# Fitting a nanobody to a site of rings and charges

A protein surface that mixes aromatic rings with charged groups poses a double problem. The rings offer nonpolar area to cover, but covering them can also take water away from neighboring charges, which then need polar partners. Such a site, mostly helical, lies on a 4'-phosphopantetheinyl transferase superfamily protein from Campylobacter sp. RM12175, and the binder here is a nanobody. None of these binders has been made or assayed; all structures and binding effects are predictions.

Target sequence: MGVDLELIKNRNFDIHMEYCFSNHQIFRVENSDNKLIEFYKIWTLKEAQIKLLNLGFYAIEKVGDEDLMNYSDIIESGDMKFIYTAVTF

Starting nanobody: QVQLQESGGGLVQAGGSLRLSCAASGTTLSDIPMGWYRQAPGKQREWVAGIFPDDYTTYADFVKGRFTISRDNAKNTVFLQMNSLKPEDTAVYYCNRLPRRRDPTPDPWGKGTQVTVSS

Residues are numbered sequentially along each chain, not by an antibody scheme. Each mutant is built from, and compared with, the parent sequence, meaning the best design up to that point.

## 1. D31I and R97K

The binder's D31, in CDR1, grazes target I15, and its R97, in CDR3, grazes target Y19. The predicted verdict on D31I with R97K is neutral for binding. I31 remains marginal, K97 has no lasting contact, and binder P99 comes to rest on target F57. Both mutated positions seem too peripheral to matter much, and neither mutation is kept.

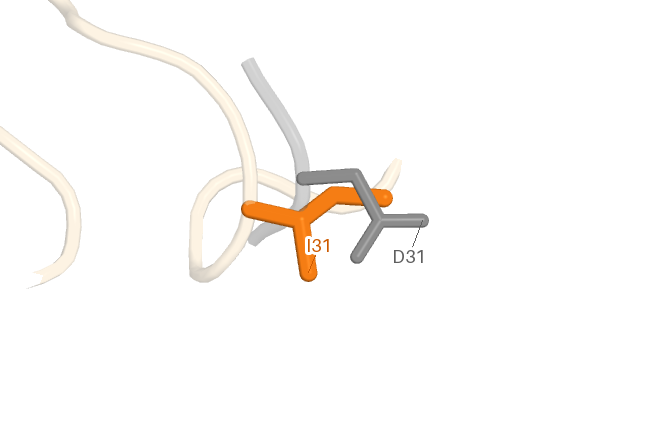
D31I, with no target residue near enough to draw; in these close-ups the old side chain is gray, the new one orange and target residues blue. In every panel, a dashed line is a polar contact in that particular model; the discussion ignores those that don't recur across predictions.

## 2. T57S

T57S removes a methyl group from a CDR2 residue that has no lasting contact with the target. Computed against the parent sequence, binding is essentially flat. Serine is just as uninvolved, which probably explains the result, and threonine stays.

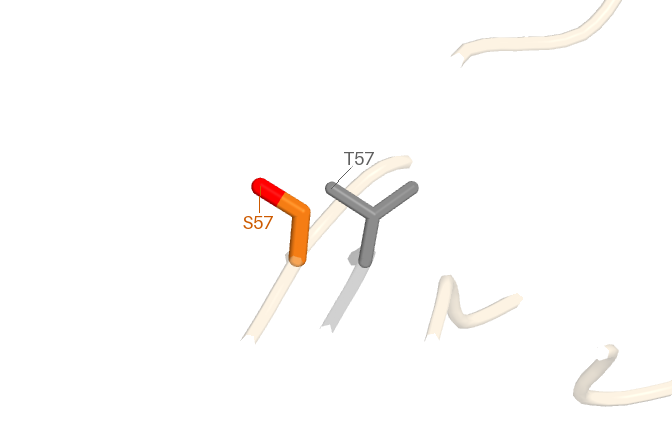
T57S, with no target residue close enough to show.

## 3. D107G

D107G removes an acidic CDR3 side chain that does not consistently reach the target. If tested, this mutant should come out level with the parent sequence. Its position on the target is uncertain, however, so its contacts cannot be interpreted. D107 is retained.

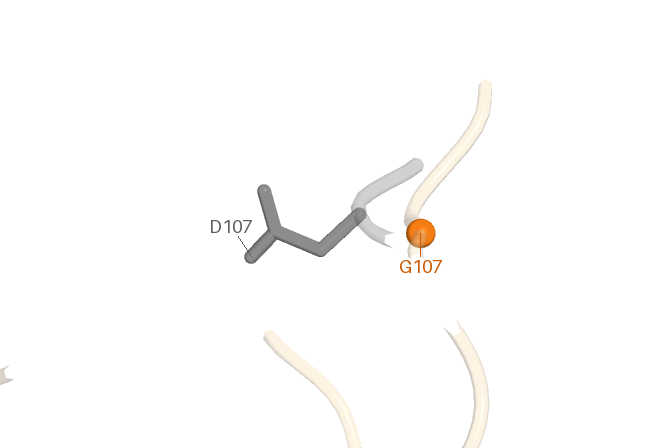
D107G, with no target residue in drawing range.

## 4. L29I

L29I moves the branch point of a CDR1 side chain that lies clear of the target. Were the binder to take on this mutation, little change in binding would be expected. Isoleucine also stays out of the interface, and the parent sequence stands.

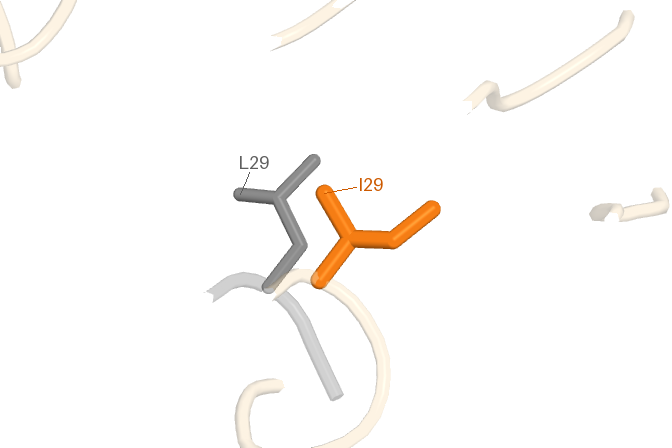
L29I, with no target residue nearby to draw.

## 5. D54P

The binder's D54, in CDR2, forms a salt bridge with target R11 and both hydrogen-bonds to and rests against target H16. Predicted affinity for the D54P mutant goes down. No reliable arrangement of the complex emerges. Proline can replace neither polar interaction and also restricts the backbone, so either effect could be responsible. Aspartate stays.

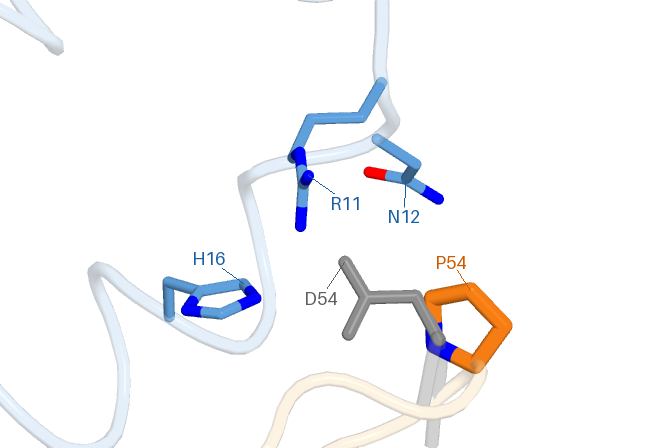
D54P laid onto the earlier design's pose, with target R11, N12 and H16.

## 6. P33G

The ring of binder P33, in CDR1, lies against target I15 and Y19. The computed verdict on P33G is destabilizing for binding, and the mutant cannot be placed with confidence. Glycine removes nonpolar surface and frees a constrained backbone, both plausible costs beside hydrophobic partners. The mutation is dropped.

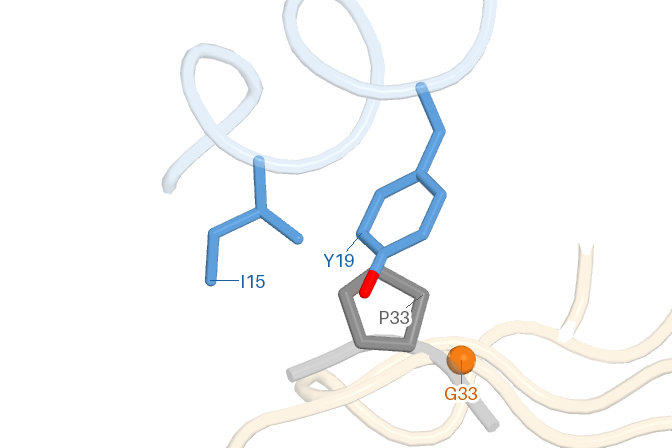
P33G with target I15 and Y19.

## 7. T58N

T58N exchanges a hydroxyl-bearing side chain for an amide at a CDR2 position that leans on target F57. The computed outcome is about even with the parent sequence. Asparagine meets the same ring, suggesting that either small polar residue can fill this space. With nothing gained, threonine remains.

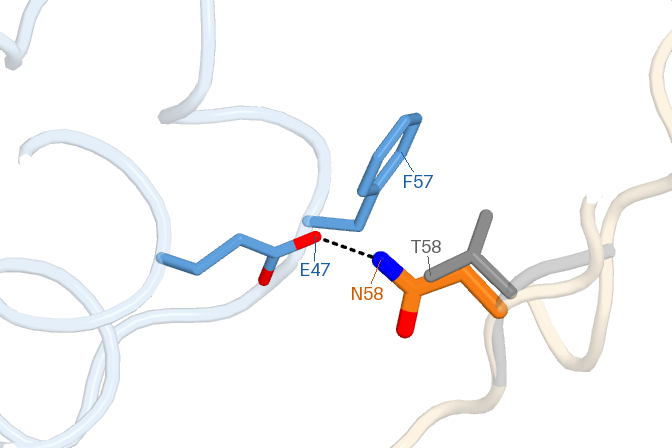
T58N with target E47 and F57.

## 8. P53S

Binder P53, in CDR2, sits against target I15. In a test, P53S would be expected to fall behind the parent sequence. The model of this complex is unreliable, but a flexible, polar serine is probably a poorer neighbor for isoleucine and may hold the loop less firmly. Proline is kept.

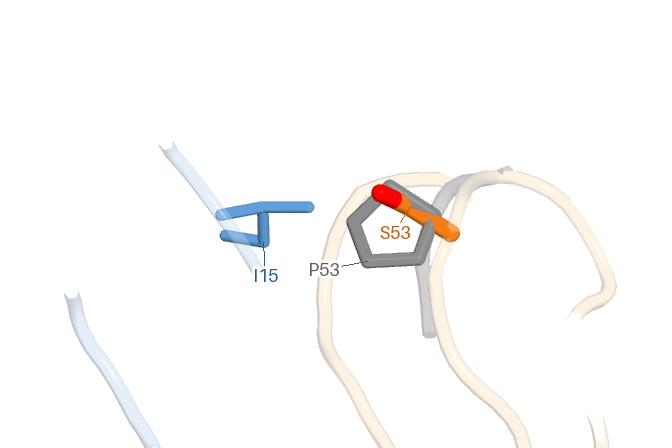
P53S with target I15.

## 9. L98F

Binder L98, in CDR3, contacts the rings of target Y19 and F57. Were it to become phenylalanine, predicted binding would hardly change. F98 keeps those partners and extends to target Y58 and I60. There appears to be room for a larger hydrophobe, but a wider footprint does not necessarily improve a design, and L98F is not adopted.

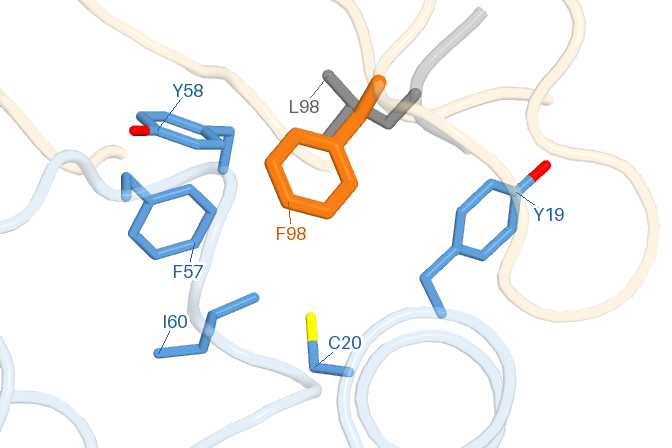
L98F with target Y19, C20, F57, Y58 and I60.

## 10. I32L

Binder I32, in CDR1, only brushes target Y19. Predicted affinity for the I32L mutant stays about the same. Leucine makes an equally slight contact, as might be expected of an isomer at the edge of the site. The parent sequence is unchanged.

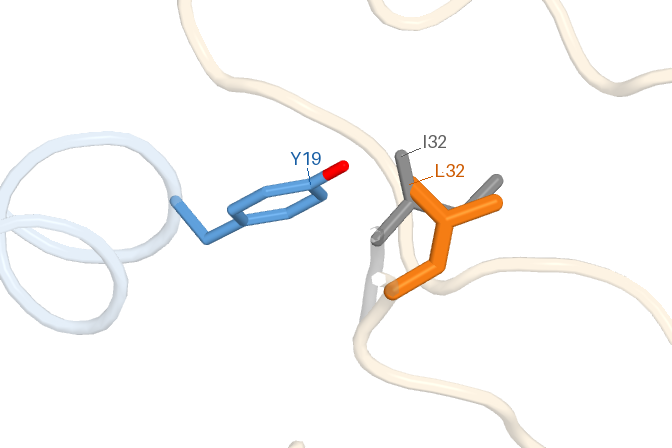
I32L with target Y19.

## 11. R101E and P104E

Both mutations put glutamate into CDR3. Binder R101 hydrogen-bonds to target N23 and the backbone of F21, and lies against target S22 and E61; binder P104 has no lasting contact. The predicted verdict on the pair is stabilizing for binding, and this mutant becomes the parent sequence.

E101 lies against target E61 and K62, making a backbone hydrogen bond to the former and a salt bridge to the latter. Pairing with the lysine may outweigh the nearby like charge of E61. E104 stays off the target but could affect loop shape or overall charge, so neither mutation can be credited alone.

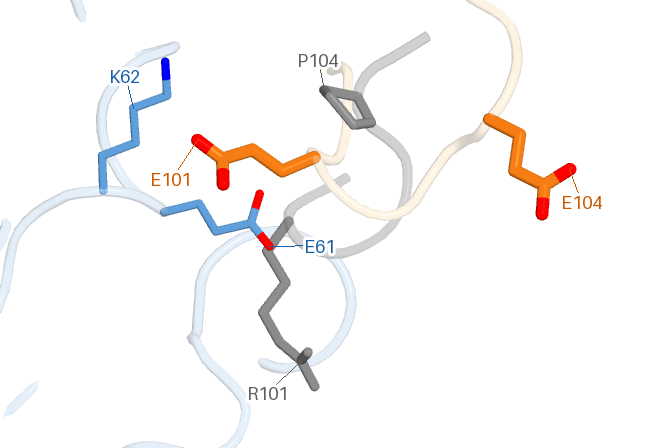
R101E and P104E, with the old binder laid onto the new pose and target E61 and K62 drawn.

## 12. Y56M

Binder Y56, in CDR2, now hydrogen-bonds to target E6, W43 and E47, with its ring against target E6, H16 and W43. Computed against the parent sequence, Y56M is negative for binding, and its placement is uncertain. Methionine lacks the hydroxyl, a loss that may go uncompensated in this particular background. The mutation is not kept.

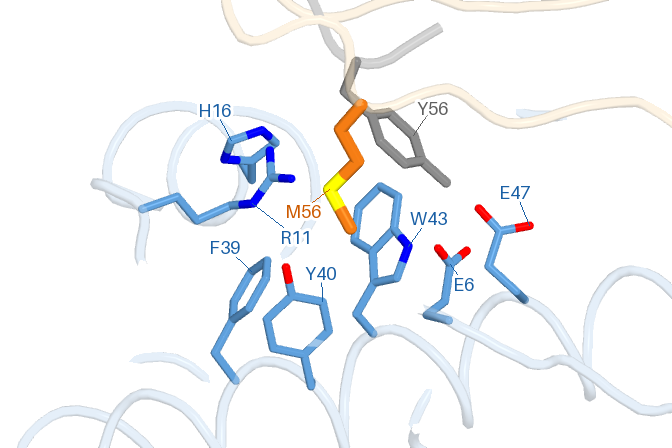
Y56M with target residues including E6, H16, W43 and E47.

## 13. R100K

Binder R100, in CDR3, rests on target E18 and Y19 and forms a salt bridge with E18. If tested, R100K should trail the parent sequence. The mutant yields no dependable model of the complex. Since lysine preserves the charge, arginine's reach or its broad guanidinium group probably matters, and R100 stays.

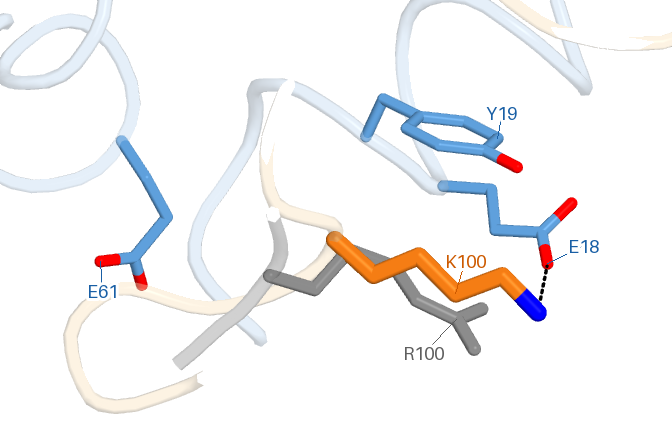
R100K with target E18, Y19 and E61.

## 14. T58G

T58G removes the CDR2 side chain that leans on target F57. Were the binder to take on this mutation, the predicted result would be a large loss of binding, with no well-defined docking position. Asparagine is tolerated here, so the likely problem is having no side chain at all, which may leave a gap or loosen the backbone. Threonine is retained.

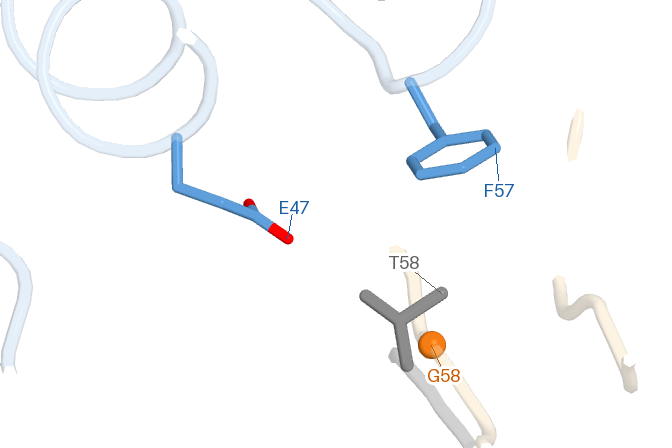
T58G with target E47 and F57.

## 15. P99L

Binder P99, in CDR3, makes only a glancing contact with target Y19. Predicted affinity for P99L goes up, and the mutation joins R101E and P104E in the parent sequence.

Leucine itself merely skims target F57 and Y58, but its neighbors rearrange. Binder L98 makes a backbone hydrogen bond to target Y19, binder R100 bonds to the backbone of that tyrosine, and binder F52 now rests against it. Meanwhile, R100 leaves target E18, and binder T58 leaves target F57. Removing proline's constraint may let CDR3 settle more favorably around the tyrosine.

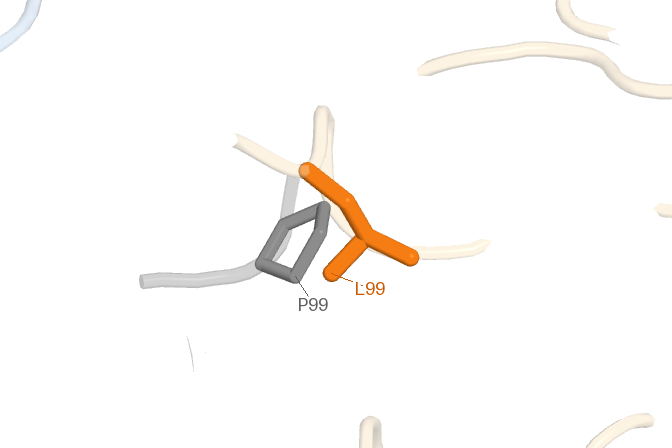
P99L, with the old binder laid onto the new pose and no target residue near enough to draw.

## 16. R100K in the L99 background

Binder R100 now hydrogen-bonds to the backbone of target Y19 and lies against target Y19 and E61. The computed verdict on R100K is destabilizing for binding, so arginine remains.

Lysine keeps only the packing against Y19. Binder E101 also loses its backbone hydrogen bond and packing with target Y58, along with its packing on target K62. New contacts of binder R102 with target Y58, and of binder T58 with target F57, apparently do not compensate. In both backgrounds, positive charge alone seems insufficient at position 100.

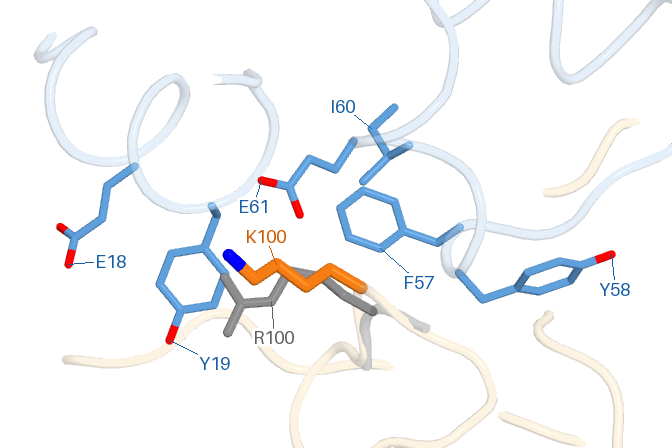
R100K with target residues including E18, Y19, Y58 and E61.

## 17. Y56Q

In the current parent sequence, binder Y56 hydrogen-bonds to target E6 and W43 and contacts these residues and target H16 with its ring. The computed outcome for Y56Q is negative for binding, and it is set aside.

Glutamine touches only H16. Although binder T58 returns to target F57, binder D54 loses its hold on H16 and binder E101 its packing on target K62. The amide seems to reproduce neither the tyrosine's hydrogen bonds nor its nonpolar coverage.

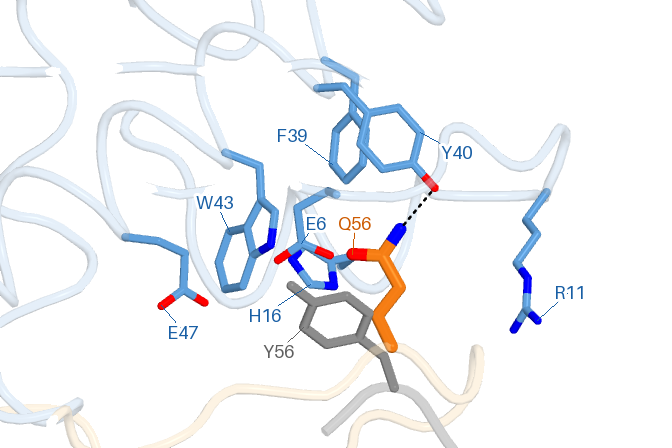
Y56Q with target residues including E6, H16, W43 and E47.

## 18. F52Y

F52Y adds a hydroxyl to a CDR2 ring enclosed by target H16, Y19, C20, W43 and F57. If tested, this mutant should come out far behind the parent sequence. Its position cannot be modelled with confidence, but in so enclosed a space the hydroxyl probably clashes or is buried without a partner. Phenylalanine stays.

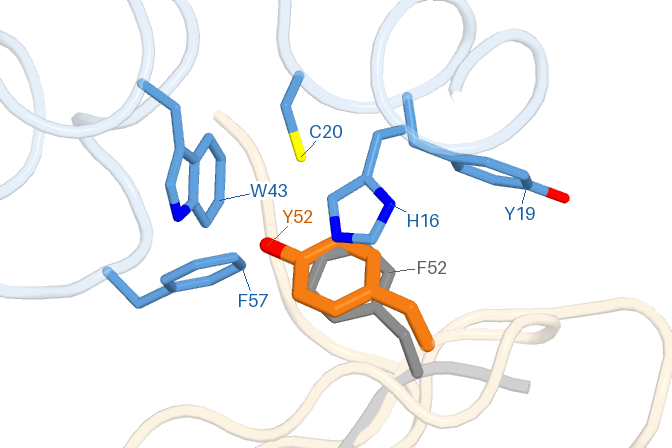
F52Y with target H16, Y19, C20, W43 and F57.

## 19. Y56M in the L99 background

Binder Y56 still contacts target E6, H16 and W43, hydrogen-bonding to E6 and W43. Were this parent sequence to take on Y56M, the predicted result would be an improvement in binding. The mutation is carried forward.

Methionine lies against target R11, H16, F39 and W43, and binder T58 regains target F57. A flexible, nonpolar chain may suit this recess better than glutamine does. Yet the same mutation is unfavorable in mutant 12, whose sequence differs only in having P99. There, the parent's tyrosine also bonds to target E47, so it may have more to lose, although the contacts do not fully explain the reversal.

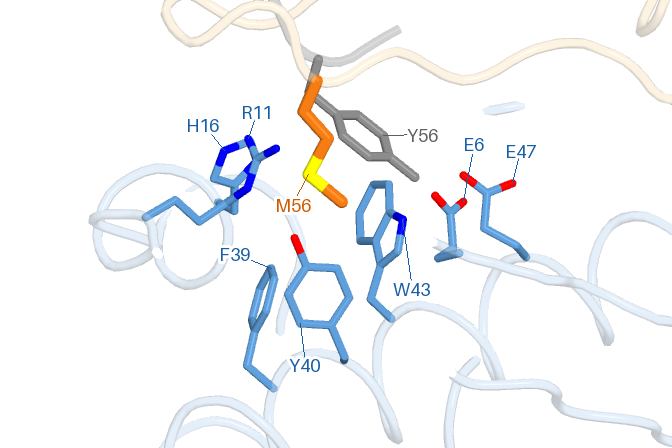
Y56M with target residues including R11, H16, F39 and W43.

## The resulting design

The best design combines Y56M, P99L, R101E and P104E. It is predicted to bind far better than the starting nanobody, and its interface is modelled with confidence.

Final sequence: QVQLQESGGGLVQAGGSLRLSCAASGTTLSDIPMGWYRQAPGKQREWVAGIFPDDMTTYADFVKGRFTISRDNAKNTVFLQMNSLKPEDTAVYYCNRLLRERDETPDPWGKGTQVTVSS

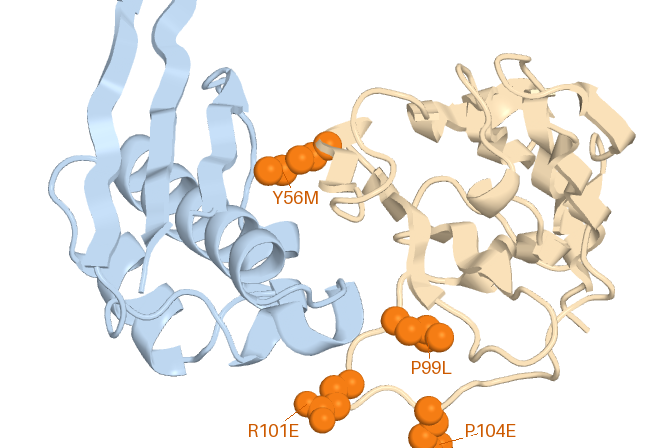
The whole final complex, with the target pale blue, the binder pale orange and side chains that differ from the start as orange spheres.

## What this target wants from a binder

The predictions favor a nonpolar center. Binder F52 sits among target H16, Y19, C20, W43 and F57, while binder W47 and L98 also cover F57. Position 98 accepts phenylalanine without benefit. Position 56 favors methionine against target F39 and W43, but only when leucine has replaced proline at binder position 99.

Around this center, the models favor specific polar partners. Binder D54 pairs with target R11 and H16. Position 58 needs a side chain, and threonine there meets target F57 and hydrogen-bonds to target E47. In CDR3, L98 and R100 hydrogen-bond to target Y19, E101 engages target Y58 and K62, and R102 forms a salt bridge with target E61. The evidence for E101 comes only in combination with E104.

On the binder, the predictions argue against tyrosine at 52, proline at 54, glutamine at 56, glycine at 58 and lysine at 100, and against replacing P33 with glycine or P53 with serine. The mutations sampled at peripheral positions 29, 31, 32, 57, 97 and 107 offer no predicted gain.